# Substitutions in a minibinder against ATP synthase subunit delta

The target was ATP synthase subunit delta from Bacteroidota, possibly a single domain of it.

Target sequence: MNESQISVRYAKALFQSAAEQHLLDDVYKDMEVLTSTCKLEDFLYMLVVPTLQPSQKIRLVRGIFEKNISKLSLSMIFLVIKNKRESFLPGIARNFKDLYRKEKGISIASLITAQQVDESEMDGIRKLIKKAYNSEVELTTAVDGDVIGGFILTIEDMRYDASVASNLKKLKKQLLQTSIEK

Starting binder sequence: GLEEAMDAFIRMAILVILIKLYLMQQGPNGKNFKEVEKALKKARKELKKLFKRYAKALKKEKKKKDDDDDDDDD

All structures and outcomes below were computed by a structure prediction model, and none was confirmed by experiment.

## I10->M + I17->N + L21->T

The mutant I10->M + I17->N + L21->T ranked far lower than the starting design, which remained the incumbent. All three positions lay on the binder's first helix: I10 had rested against the target's Q56 and R59, I17 against D42, F43 and I64, and L21 against T37 and L40. The mutant could not be placed reliably, perhaps because two polar side chains now faced a largely hydrophobic surface.

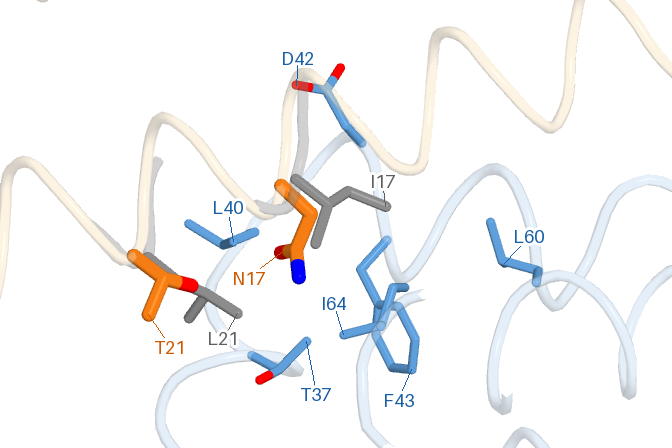
I17->N + L21->T overlaid on the earlier pose near target T37, L40, F43 and I64, with old side chains gray, new ones orange and target residues blue. Only one of the repeated predictions is pictured each time, with dashes for its possible hydrogen bonds; the text follows the consensus of the predictions, so the two can differ.

## A13->V + R44->Q

A13->V + R44->Q was predicted to be harmless but no improvement, and was not kept. On the first helix, V13 retained alanine's contact with the target's M46 and also reached L60. On the second, neutral Q44 gave up arginine's salt bridge to the target's D42, which also lost touch with the binder's V16. The added packing may have offset these losses, or neither mattered much.

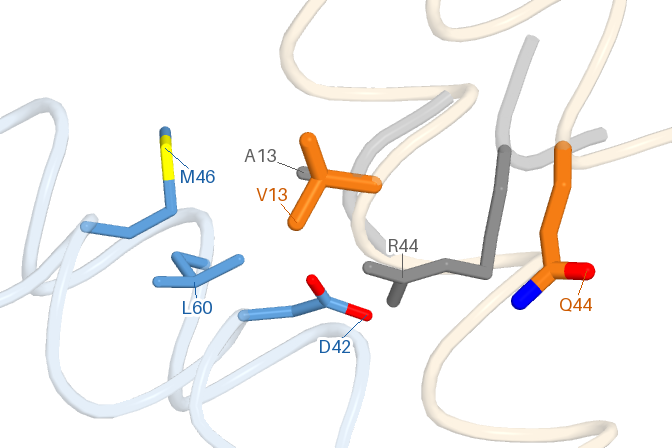
A13->V + R44->Q beside target D42, M46 and L60.

## V16->L + I17->V

V16->L + I17->V was inferior by the score and was discarded. L16 lay against the target's D42 as valine had, while the shorter V17 kept F43 and I64 but no longer reached D42. The binder's F9 and I10 gained contact with the target's L52, but I10 left Q56, and the binder's Y54 lost a hydrogen bond to the target's T51. These distant changes suggested a less favorable seating of the helices.

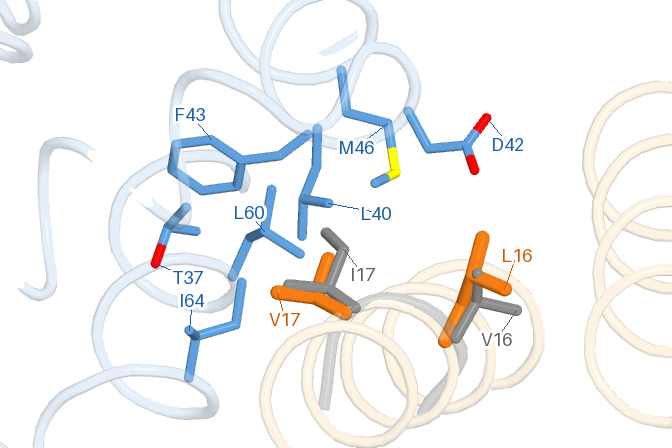
V16->L + I17->V near target D42, F43 and I64.

## A13->E + I17->V + F51->E

A13->E + I17->V + F51->E was predicted to be very harmful, and the incumbent stood. A13 had contacted the target's M46, I17 its D42, F43 and I64, and F51, on the second helix, its Y45. No dependable binding arrangement emerged. Two carboxylates beside nonpolar side chains, near the target's acidic D42, were a plausible cause, since burying unpaired charge is costly.

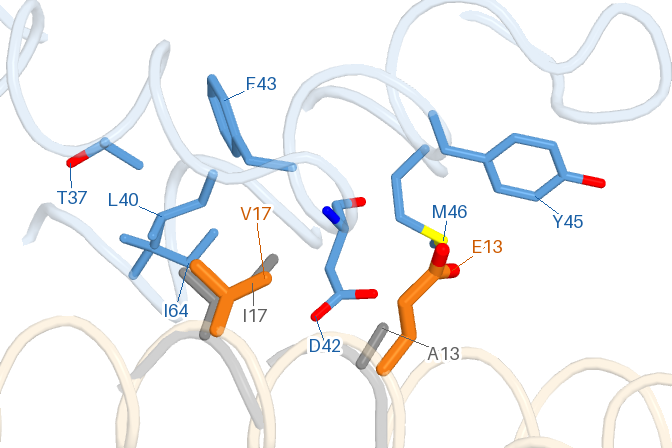
A13->E + I17->V superimposed on the earlier pose near target D42, F43, Y45 and M46.

## D7->N + I17->T + M24->W

The mutant D7->N + I17->T + M24->W ranked lower and was dropped, its position on the target uncertain. Asparagine removed the charge behind D7's salt bridge to the target's R59. Threonine put a smaller, more polar group by the target's F43 and I64, and tryptophan brought a rigid ring system where flexible M24 had met S36 and L40. Their effects could not be separated.

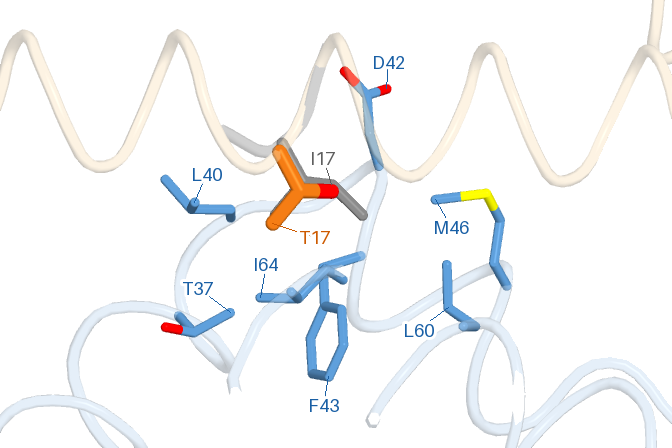
I17->T among target D42, F43, L60 and I64.

## F9->N + I17->Q

F9->N + I17->Q ranked far below the incumbent and was rejected. Both substitutions placed amides on the first helix, where F9 had covered the target's M46 and I17 had lain against D42, F43 and I64. The model found no convincing complex, probably because amides are poor partners for a mostly nonpolar patch.

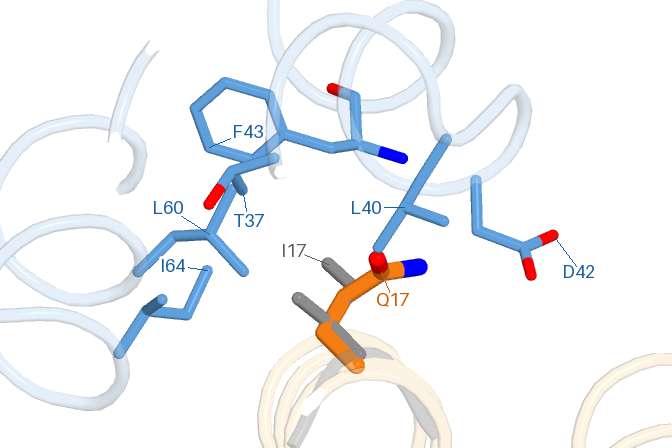
I17->Q laid onto the earlier pose near target D42, F43 and I64.

## F51->H + A55->M

F51->H + A55->M was superior by the score and became the incumbent. On the second helix, H51 preserved phenylalanine's packing against the target's Y45 and added a hydrogen bond to it, as a polar aromatic ring can. M55 grazed the target's T51, where alanine had made no lasting contact. Either addition could have contributed.

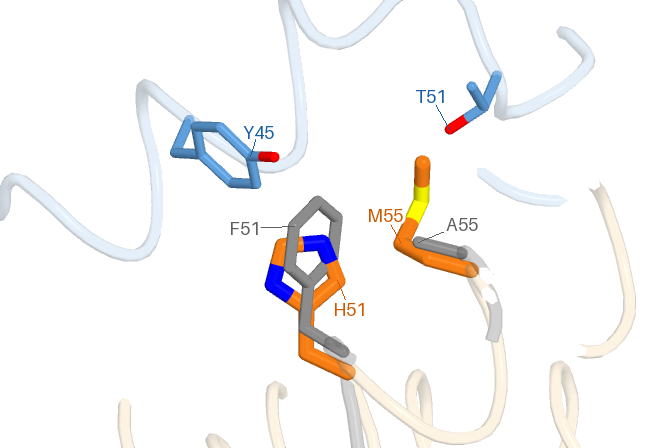
F51->H + A55->M beside target Y45 and T51.

## R11->M + H51->F

R11->M + H51->F ranked level with the incumbent and was not adopted. Methionine removed a first-helix positive charge close to the target's R59 and made no stable contact itself. F51 still leaned on the target's Y45 but lacked the hydrogen bond. Relief of repulsion may have balanced that loss, or both effects were small.

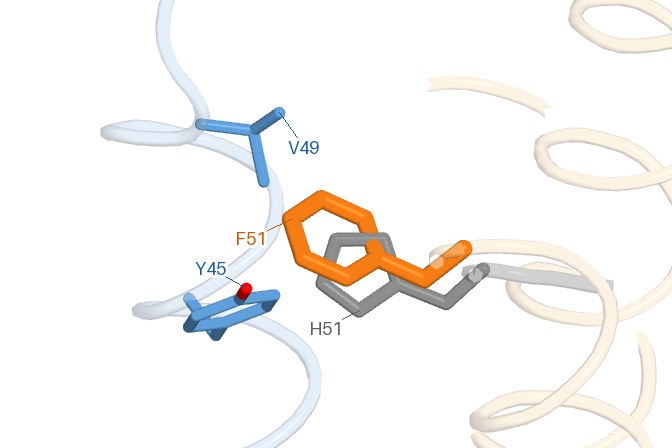
H51->F beside target Y45 and V49.

## D7->E + M24->F

D7->E + M24->F was far inferior by the score, so the incumbent was retained. Glutamate conserved the charge that D7 had paired with the target's R59, but on a longer side chain. Phenylalanine replaced the methionine that had adjoined the target's S36 and L40. The complex was too uncertain to interpret, although this second setback involving D7 and an aromatic residue at 24 suggested tight geometric limits at one or both sites.

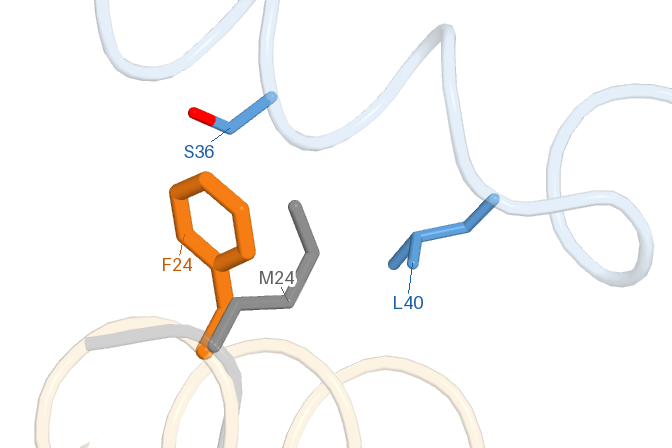
M24->F beside target S36 and L40.

## A13->L + L47->I

The mutant A13->L + L47->I ranked much lower and was set aside. A13 had sat against the target's M46, while L47, on the second helix, had only brushed D42. No trustworthy placement resulted. Leucine may have overfilled a space that had accommodated valine, though the β-branched I47 could also have disturbed the binder's helix packing.

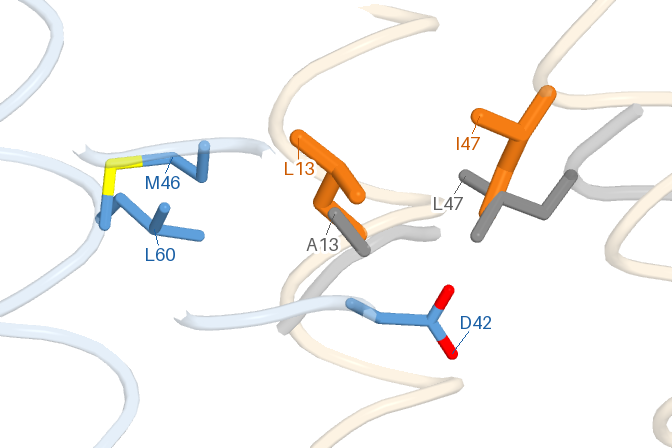
A13->L + L47->I near target D42, M46 and L60.

## F9->W + R11->M

F9->W + R11->M was predicted to be helpful, and both substitutions were carried forward. Whereas F9 had contacted only the target's M46, the broader indole of W9 spanned Y45, M46 and L52. M11 skimmed the target's R59 without arginine's like charge. The gain came although the binder's M24 lost the target's L40, and its Y54 lost L52. Wider hydrophobic coverage and reduced repulsion were both plausible causes, and neither was tested alone.

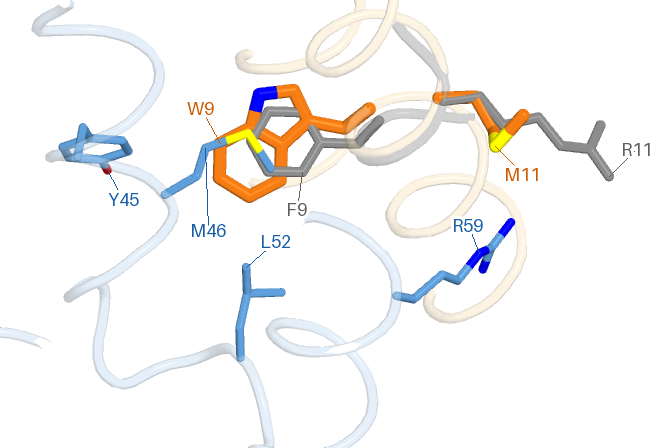
F9->W + R11->M with target Y45, M46, L52 and R59.

## M6->T

M6->T ranked higher and took over as the incumbent. Near the start of the first helix, methionine had by then been touching the target's L52 and Q56. Threonine kept only Q56, and the binder's Y54 regained L52. This lone substitution could be credited directly, and the shorter side chain may have helped by leaving room for Y54 beside W9.

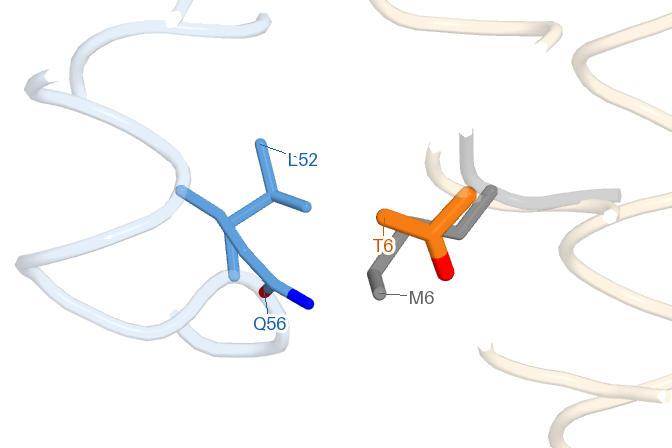
M6->T beside target L52 and Q56.

## I14->E + V16->R + R44->H

I14->E + V16->R + R44->H was predicted to be severely harmful and was not kept. I14 had nestled against the target's L60, G63 and I64, V16 had only just reached D42, and R44 had formed a salt bridge with D42. The mutant lacked a credible docking arrangement. Charge in the hydrophobic site of I14 was a likely liability, and the mostly neutral histidine was probably a poor substitute for arginine.

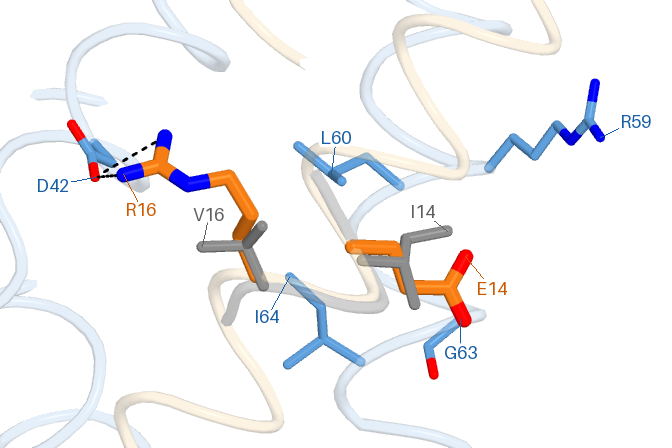
I14->E + V16->R near target D42, L60, G63 and I64.

## K59->R

K59->R left the ranking essentially unchanged, and lysine was retained. Neither side chain at this second-helix position of the binder made persistent contact with the target, consistent with a neutral exchange of positive residues outside the interface.

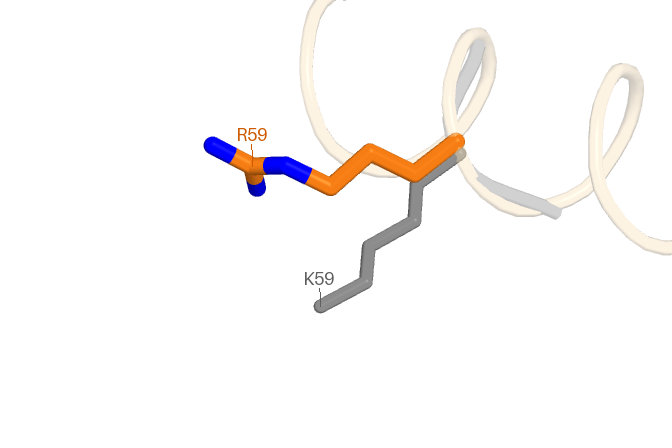
K59->R, with no target residue close enough to be drawn.

## A13->G + I17->T + E37->Q

A13->G + I17->T + E37->Q ranked above the incumbent and replaced it. G13 only lightly touched the target's M46 and L60, where alanine had pressed on M46. T17 maintained isoleucine's contacts with the target's F43 and I64, perhaps through its methyl group, and second-helix position 37 stayed off the interface. The contacts did not explain the gain, although smaller side chains may have let the first helix settle closer. I17->T had also appeared in a lower-ranking mutant, so its companions or background evidently mattered.

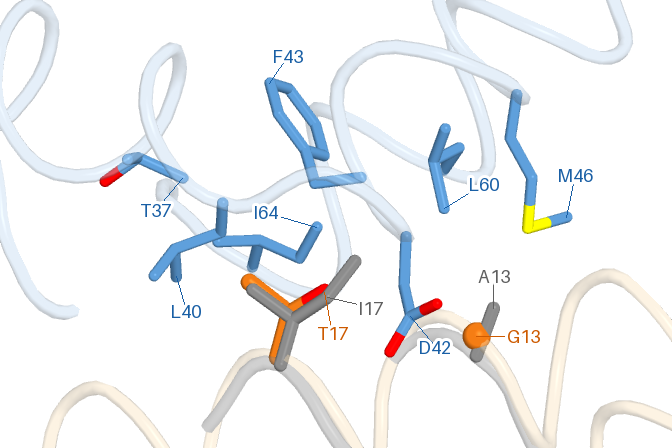
A13->G + I17->T near target F43, M46, L60 and I64.

## D70->P

D70->P made no appreciable difference to the score and was not adopted. The position lay in the binder's acidic tail, where neither residue engaged the target, so removing a charge and restricting the backbone probably left the interface undisturbed.

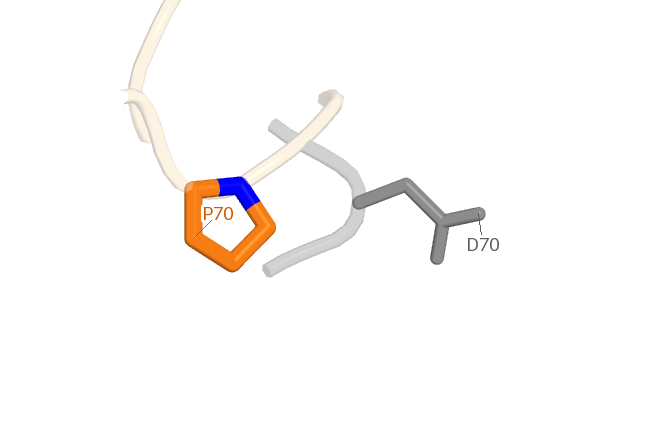
D70->P, with the old binder laid onto the new pose and no target residue within drawing range.

## K65->N + D69->P

K65->N + D69->P was predicted to be harmless, without displacing the incumbent. The binder's position 65 ended the second helix and position 69 lay in the tail. Neither held a contact with the target before or after, which fitted the unchanged ranking.

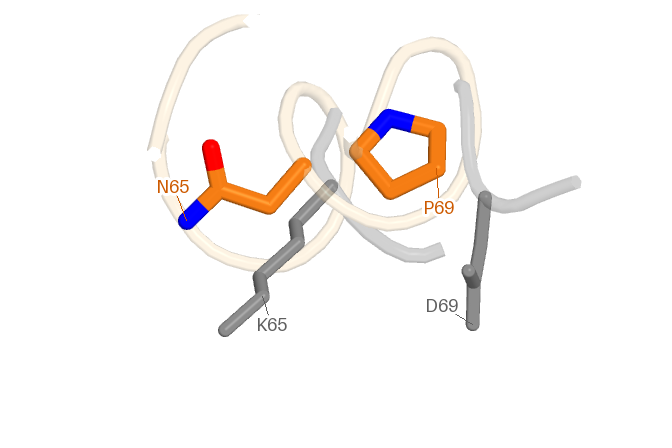
K65->N + D69->P, with no target residue near enough to show.

## D7->K + I14->V + K20->R

The mutant D7->K + I14->V + K20->R ranked far lower and was rejected. Lysine reversed the charge facing the target's R59, valine shortened the side chain covering L60, G63 and I64, and arginine enlarged the residue that had lain along L40 and paired with D42. No reliable complex was obtained. Turning a salt bridge into a repulsion was the most obvious suspect, but the other substitutions could not be excluded.

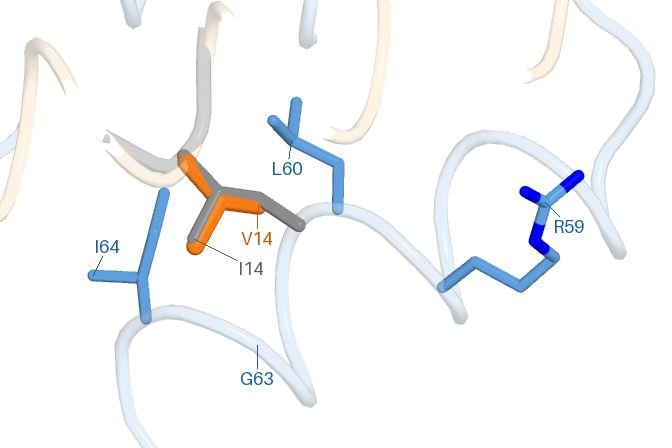
I14->V overlaid on the earlier pose near target R59, L60, G63 and I64.

## The final design

The best design carried M6->T + F9->W + R11->M + A13->G + I17->T + E37->Q + F51->H + A55->M. It ranked far higher than the starting design, and its interface was predicted with confidence.

Final binder sequence: GLEEATDAWIMMGILVTLIKLYLMQQGPNGKNFKEVQKALKKARKELKKLHKRYMKALKKEKKKKDDDDDDDDD

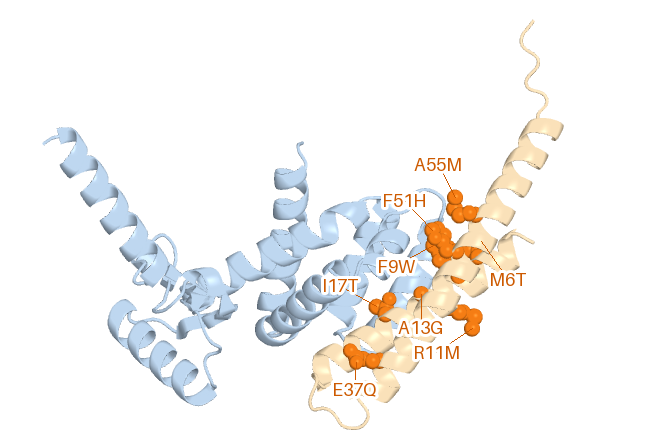
The whole final complex, with the target pale blue, the binder pale orange and side chains that differ from the start as orange spheres.

## What the predictions favored

The predictions favored a mainly hydrophobic first helix. A large aromatic residue at binder position 9 covered the target's Y45, M46 and L52, while aliphatic I10, I14, L18 and L21 together covered its Q56, L60, G63, I64 and L40. Small residues suited other positions: threonine at 6 against the target's Q56, glycine at 13 by M46, and a β-branched residue at 17 against F43 and I64. On the second helix, a ring at 51 met the target's Y45, Y54 hydrogen-bonded to T51 and contacted L52, and L58 rested on T51.

Complementary charges accompanied this packing. The binder's D7 paired with the target's R59, beside an uncharged position 11, and every mutant that altered D7 ranked lower. The binder's K20 and R44 paired with the target's D42, flanked by the binder's L47, although one mutant lost the R44 bridge without a net penalty.

The predictions disfavored mutants with amides at binder positions 9 or 17, glutamate at 13, 14 or 51, leucine at 13, larger residues at 16, or aromatic rings at 24. Each came with other substitutions, so these were cautions about combinations. The changes tried at 59, 65 and in the tail offered no predicted benefit.